The target was a VapC ribonuclease from Halobacteriales, or possibly a single domain of that protein.

Target sequence: MLFLDTSAILAYKRDESDAVSYLDDNEPWFTSTICIYEFVNGAMWRDDISAHVARQSIGGVRSIDLSETVAMEAARIQNELRHGGDEMSVRDLLIAATARSTGAELVVADEDFETEYLTDLMTVTNLRN

The starting design was a 63-residue minibinder: SREERLRRKYEAFQKTFAAFRAEKASRDPNEARIDNYRQVALILMNDLKAEGVTDLPDESELV

Here is the predicted structure of the unmutated complex.
């Protein structure tokens, strides 16, 4: 069971062999509503298609809402990280906190994703390693 | 295969449902885990029902 960052969704859509192999062996797939926004907004601009058509192109990826309870959890995590000098970007933190609360493995395909602070808290795989 | 993907989805559901029940019964439940385990379990249960799976708990057990 995987929780996909936008970068992993894009790597899969580009038919990148590592992403296709890893995702196809590890169904079902979830993502955050933040990642849904990022994918849909990008696809509408790049491909000149409607939001609905863009969303259907990844219909196999199920979305998890960003709840108030998850936002509060993310705030507590960031406060701890800040005291350690390890503050994450708000975008990466909210995606990670949503994924962590599902029990799914977070999958990213972005060498700039701040994964080192997360490895003690959750299972994370970066396909760009 | 379809059977292999359906089996993975059933196993993911059972694991998530067990985690949901364990979290609710824990001494200091995490509200974010309860909410997200519920969301995931409901999605998987509805997918499994659409595939004709009947060995599933009642939806009231996820409230």
């Amino acid at each position: 069971m995987l929780f996909l960052d936008t970068s992993a969704i894009l790597a899969y859509k580009r038919d990148e062999s590592d992403a296709v192999s890893y995702l196809d062996d590890n169904e079902p797939w979830f993502t955050s509503t933040i990642c849904i926004y990022e994918f849909v907004n990008g696809a509408m601009w790049r491909d000149d298609i409607s939001a609905h058509v863009a969303r259907q192109s990844i219909g196999g990826v199920r979305s998890i809402d960003l709840s108030e309870t998850v936002a509060m959890e993310a705030a507590r995590i960031q406060n701890e990280l800040r005291h350690g000098g390890d503050e994450m970007s708000v975008r990466d933190l909210l995606i990670a906190a949503t994924a962590r609360s599902t029990g799914a493995e977070l999958v990213v395909a972005d060498e700039d994703f701040e994964t080192e602070y997360l490895t003690d808290l959750m299972t994370v795989t970066n396909l760009r390693n | 295969s379809r059977e292999e993907r359906l089996r993975r989805k059933y196993e993911a559901f059972q694991k998530t449902f067990a985690a949901f029940r364990a979290e609710k019964a824990s001494r200091d439940p995490n509200e974010a885990r309860i909410d997200n385990y519920r969301q995931v379990a409901l999605i998987l249960m509805n997918d499994l029902k659409a595939e004709g799976v009947t060995d599933l708990p009642d939806e009231s057990e996820l409230v």

The site on the target combined a largely nonpolar patch (M1, P28, F30, I64 and T102) with polar and charged surroundings, including D24, D25, E27, R62, T69, E73 and S101. All structures and changes in binding described here were computed from models, and none has been tested by experiment.

In the starting design, the binder's second helix laid V40, I43 and L44 on the nonpolar patch, flanked by polar contacts from D35, N36, Q39 and D47. Its first helix contributed R5, R8 and A12. Each step was made on, and compared with, the best design so far, called the parent.

The first step replaced P with A at position 29, and computed binding went down sharply. This loop proline had no stable contact with the target, and the variant could not be placed reliably, so contacts did not explain the loss. Proline restricts the backbone, and it may have helped to shape the approach to the second helix.

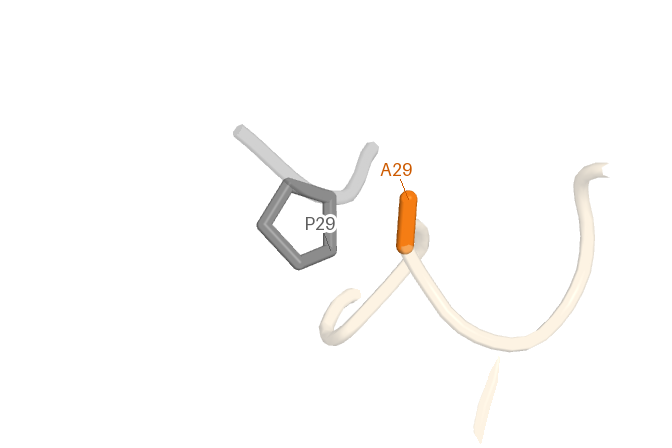
P to A at position 29, overlaid on the parent's pose, with the old side chain gray and the new one orange; target residues, blue in other close-ups, are too distant to appear. Each close-up shows one of several predicted models, with close polar atoms joined by dashes; a bond that most other predictions lack is treated as absent in the text.

Replacing N with R at position 36 also sent computed binding far down. The asparagine had donated a hydrogen bond to the backbone of target T98 and rested against S101 and T102. With arginine, no dependable binding arrangement emerged, plausibly because a long, charged side chain could not fit so close to the target.

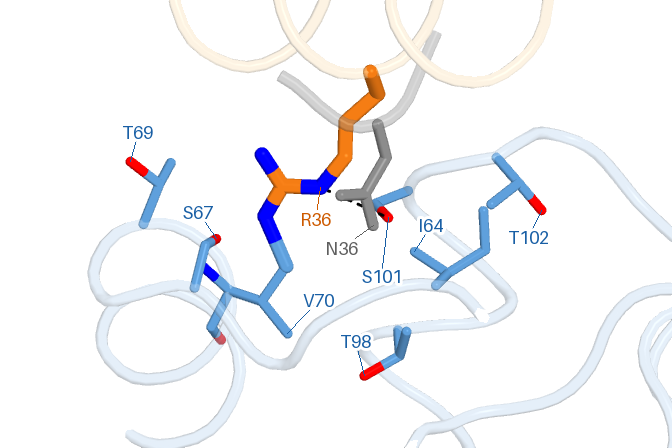
N to R at position 36, among target residues including I64, T98, S101 and T102.

At the third step, A to M at position 12 brought a large fall in computed binding. Alanine had touched target M1 and P28, whereas methionine kept only P28, and binder L44 lost its contact with target F30. The larger side chain may have shifted the binder on the nonpolar patch.

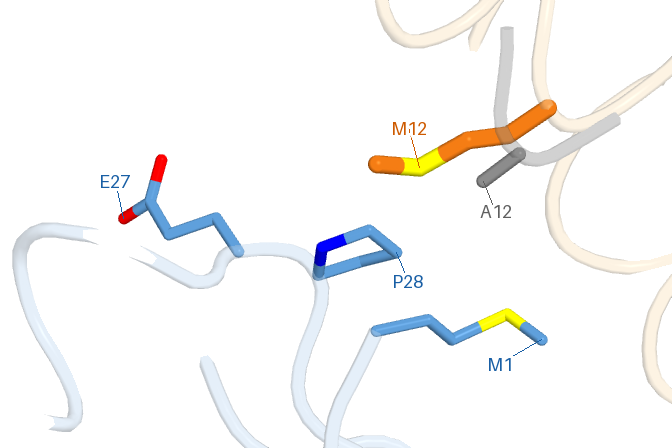
A to M at position 12, beside target M1, E27 and P28.

The fourth step combined A to M at position 12 with D to S at position 35, and computed binding again went down steeply. In the parent, A12 met target M1 and P28, while D35 formed a hydrogen bond with target T69. The variant had no trustworthy placement. Since methionine had been damaging alone, the serine's effect could not be judged.

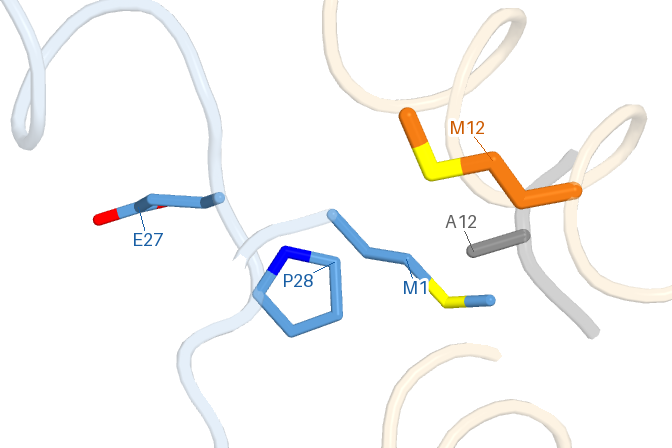
A to M at position 12 in the double replacement, with target M1, E27 and P28.

With D to W at position 47, computed binding dropped a long way. The aspartate had formed a salt bridge with target R62, which a bulky, neutral tryptophan cannot reproduce. The model no longer settled on a binding position, and either lost charge or added bulk could have been responsible.

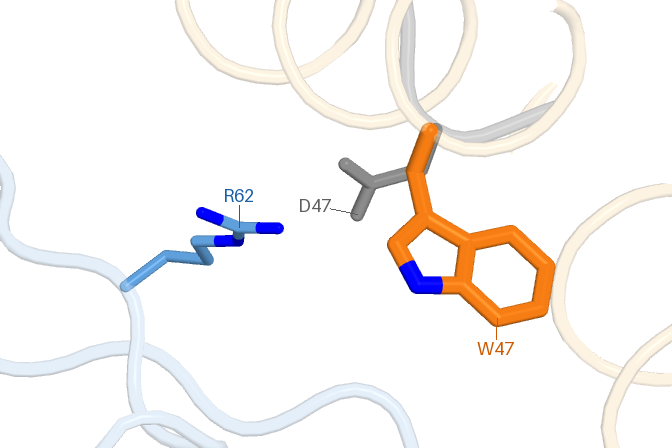
D to W at position 47, next to target R62.

The sixth step paired D to V at position 28 with N to R at position 46, and computed binding went up. Neither the loop position 28 nor the helical position 46 held a persistent target contact before or after, so the contacts offered no explanation. The pair made the binder's net charge more positive, which might suit an acidic target, but neither replacement was tried alone. Both were carried forward in the new parent.

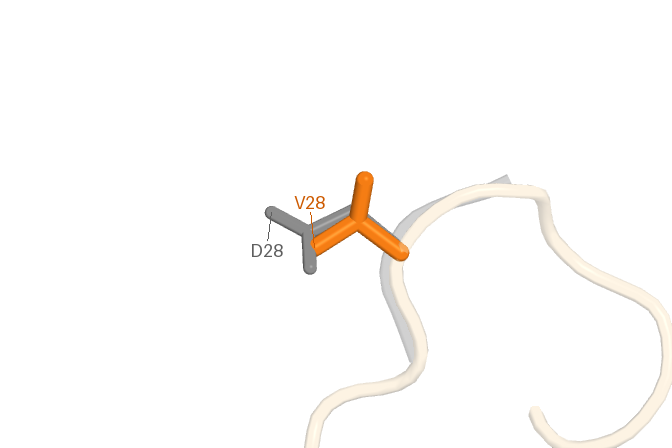
D to V at position 28, with no target residue near enough to be drawn.

Changing D to E at position 47 raised computed binding, and this replacement was also kept. The salt bridge with target R62 persisted, and glutamate's extra methylene group may have let the charges meet in a more comfortable geometry. Binder K9 now also lay near target R62, a potentially repulsive pairing that did not prevent the gain.

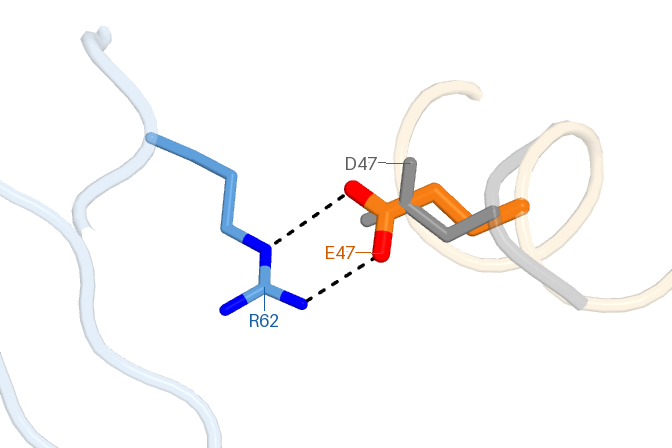
D to E at position 47, with target R62.

At the eighth step, V to L at position 40 drove computed binding down sharply. Valine had nestled against target M1, F30 and T102, and leucine retained these while also reaching I64. The contacts alone therefore did not account for the fall. One possibility was that valine already filled the available space, so that leucine disturbed the seating of the helix.

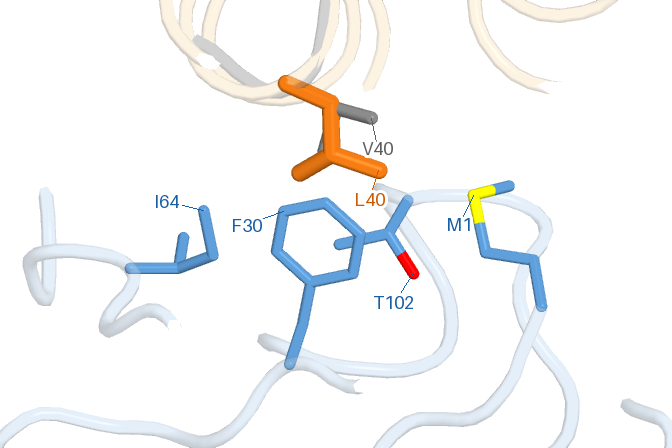
V to L at position 40, surrounded by target M1, F30, I64 and T102.

Computed binding stayed about level when E was replaced with D at position 31. Both side chains leaned on target T69 and carried the same charge, suggesting that this contact tolerated a small change in length. The parent retained its glutamate.

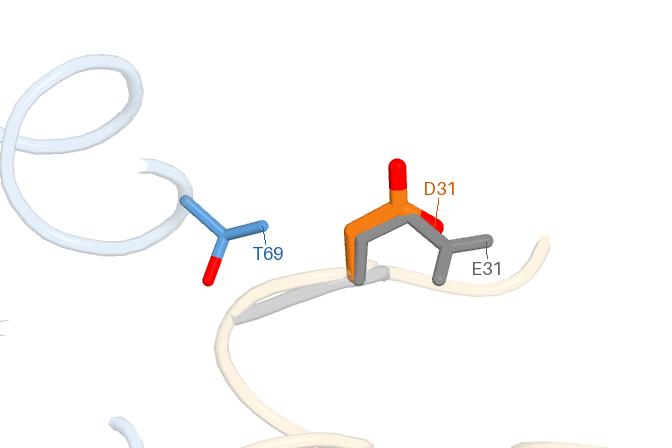
E to D at position 31, beside target T69.

The tenth step, E to Q at position 47, took computed binding far down. In place of the parent's salt bridge with target R62, there was no reliably modelled interface. Glutamine is nearly the same size as glutamate but is neutral. Taken with the aspartate and tryptophan results, this pointed to negative charge as the main requirement here.

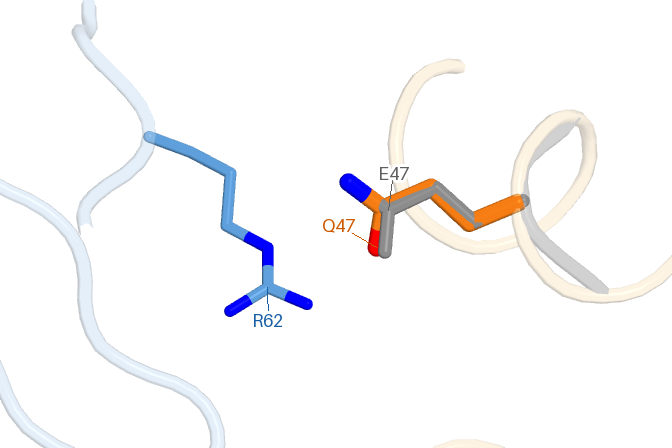
E to Q at position 47, overlaid on the parent's pose, near target R62.

Next, A to K at position 32 was made together with I to P at position 43, and computed binding fell heavily. The parent's A32 had sat against target T69, V70 and E73, and its I43 against target F30 and R62. The variant's placement was uncertain. Proline could have distorted the helix and lysine could have crowded the target, but their effects were not separable.

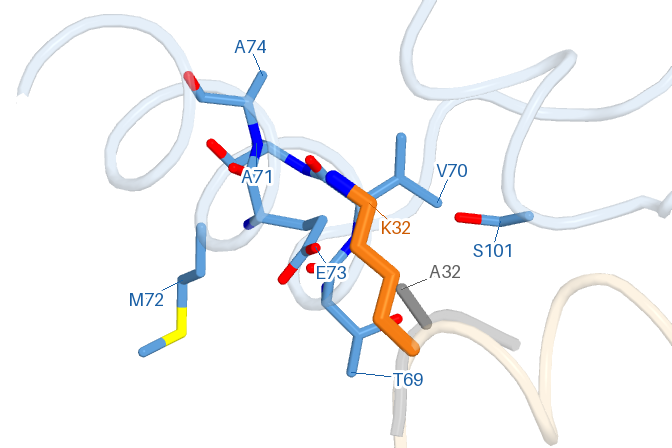
A to K at position 32, overlaid on the parent's pose, with target residues including T69, V70 and E73.

When N was replaced with V at position 36, computed binding went down. Valine preserved the contacts with target S101 and T102 and added I64, but gave up the hydrogen bond to the T98 backbone. Its branching close to the main chain may have been awkward in a tight space, with no polar interaction to compensate.

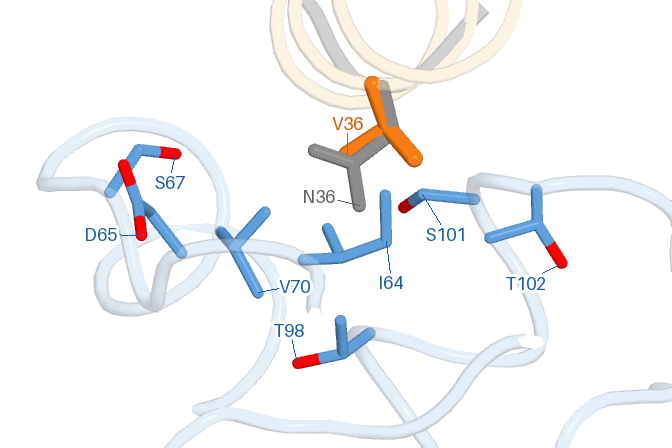
N to V at position 36, with target residues including I64, T98, S101 and T102.

The thirteenth step, N to F at position 36, lowered computed binding greatly. Phenylalanine could not supply asparagine's hydrogen bond to target T98, and the model found no convincing way to seat the variant. Both a large aromatic residue and a large charged one had now fared badly here, which implicated size.

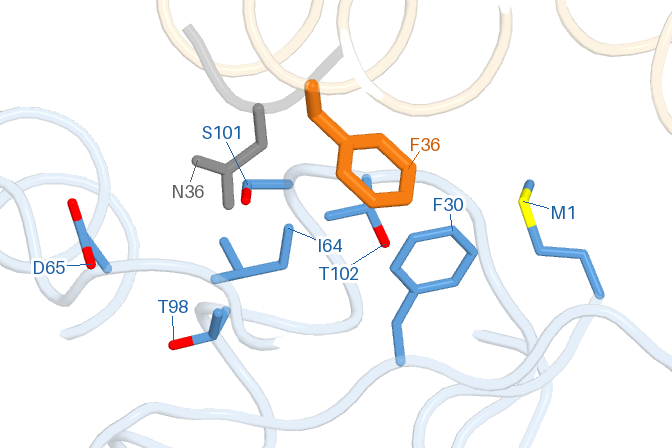
N to F at position 36, amid target residues including F30, I64, T98 and T102.

A steep drop in computed binding followed the combination of K to Y at position 9 and A to E at position 32. Tyrosine removed the positive charge near target R62, while glutamate put a larger, negative side chain where alanine had touched target T69, V70 and E73. Crowding or repulsion from E73 was plausible, but with no dependable structure and neither replacement tested alone, the cause remained open.

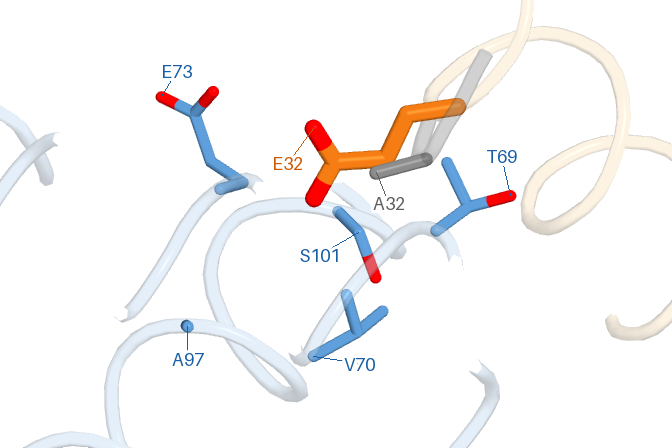
A to E at position 32, near target T69, V70, E73, A97 and S101.

Exchanging D for N at position 35 moved computed binding down. The hydrogen bond to target T69 survived, although packing against that residue was lost, and binder N36 gained a hydrogen bond to target S101. The aspartate's charge or its closer fit may have mattered more than the added bond.

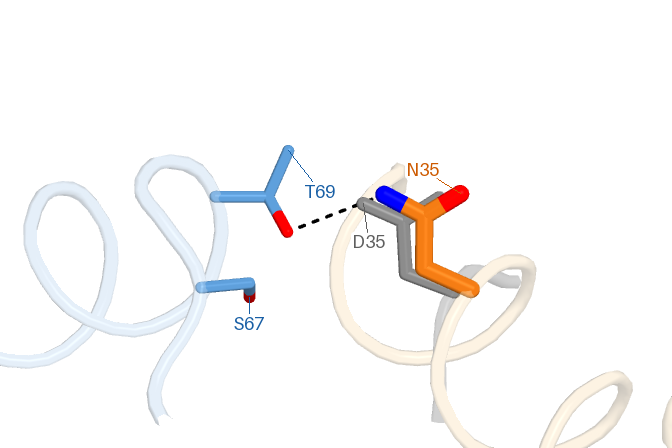
D to N at position 35, beside target S67 and T69.

At the sixteenth step, N was replaced with G at position 36, and computed binding went up. Glycine gave up the hydrogen bond to target T98 and only grazed S101 and T102, but the neighbouring binder residue Y37 gained a main-chain hydrogen bond with the backbone of target S101. Removing the side chain probably let the two backbones approach, an interpretation consistent with the losses seen for valine, phenylalanine and arginine. The replacement was kept.

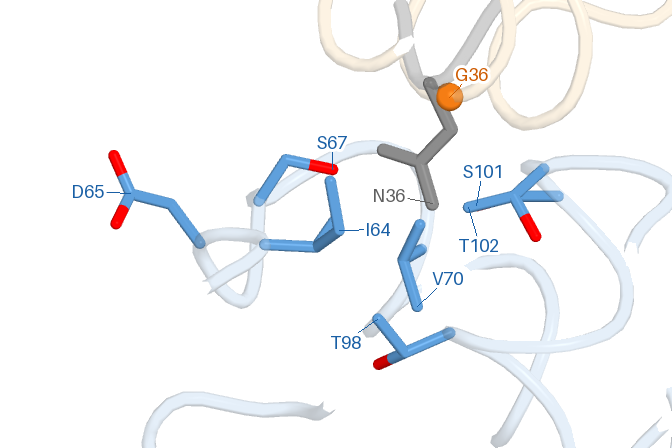
N to G at position 36, with target residues including I64, T98, S101 and T102.

This variant was the best design overall, with computed binding far above that of the start and a confidently predicted interface. It carried D to V at position 28, N to G at position 36, N to R at position 46 and D to E at position 47.

Final sequence: SREERLRRKYEAFQKTFAAFRAEKASRVPNEARIDGYRQVALILMRELKAEGVTDLPDESELV

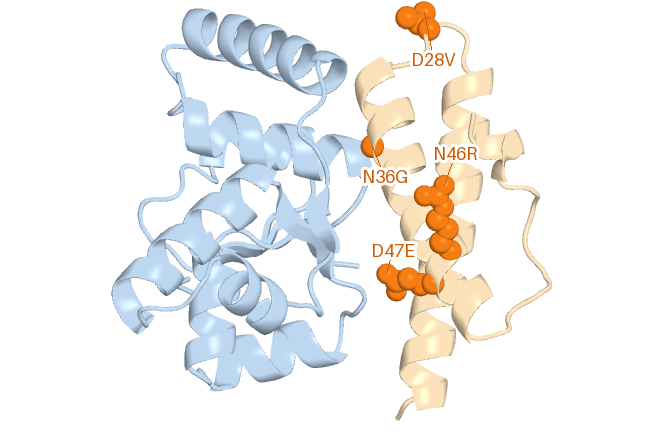
The final complex, with the target pale blue, the binder pale orange and the side chains that differ from the start shown as orange spheres.

Against this target, the predictions favored a binder whose second helix carried most of the interface. Its nonpolar V40, I43 and L44 gathered around target F30, while Y37 and Q39 formed hydrogen bonds to the target backbone at S101 and D65. From the first helix, R8 engaged the backbone of target D24 and D25. Binder position 47 called for a negative charge opposite target R62, preferably glutamate, and position 35 did better with aspartate than asparagine beside target T69. Where the proteins came close, compact side chains were preferred: glycine at 36, alanine at 12 and valine rather than leucine at 40. Position 31 accepted either acidic residue, and V28 and R46 were supported only as a pair. The predictions argued against adding bulk at binder positions 12, 36 or 40, neutralizing position 47, or exchanging the loop proline at 29 for alanine.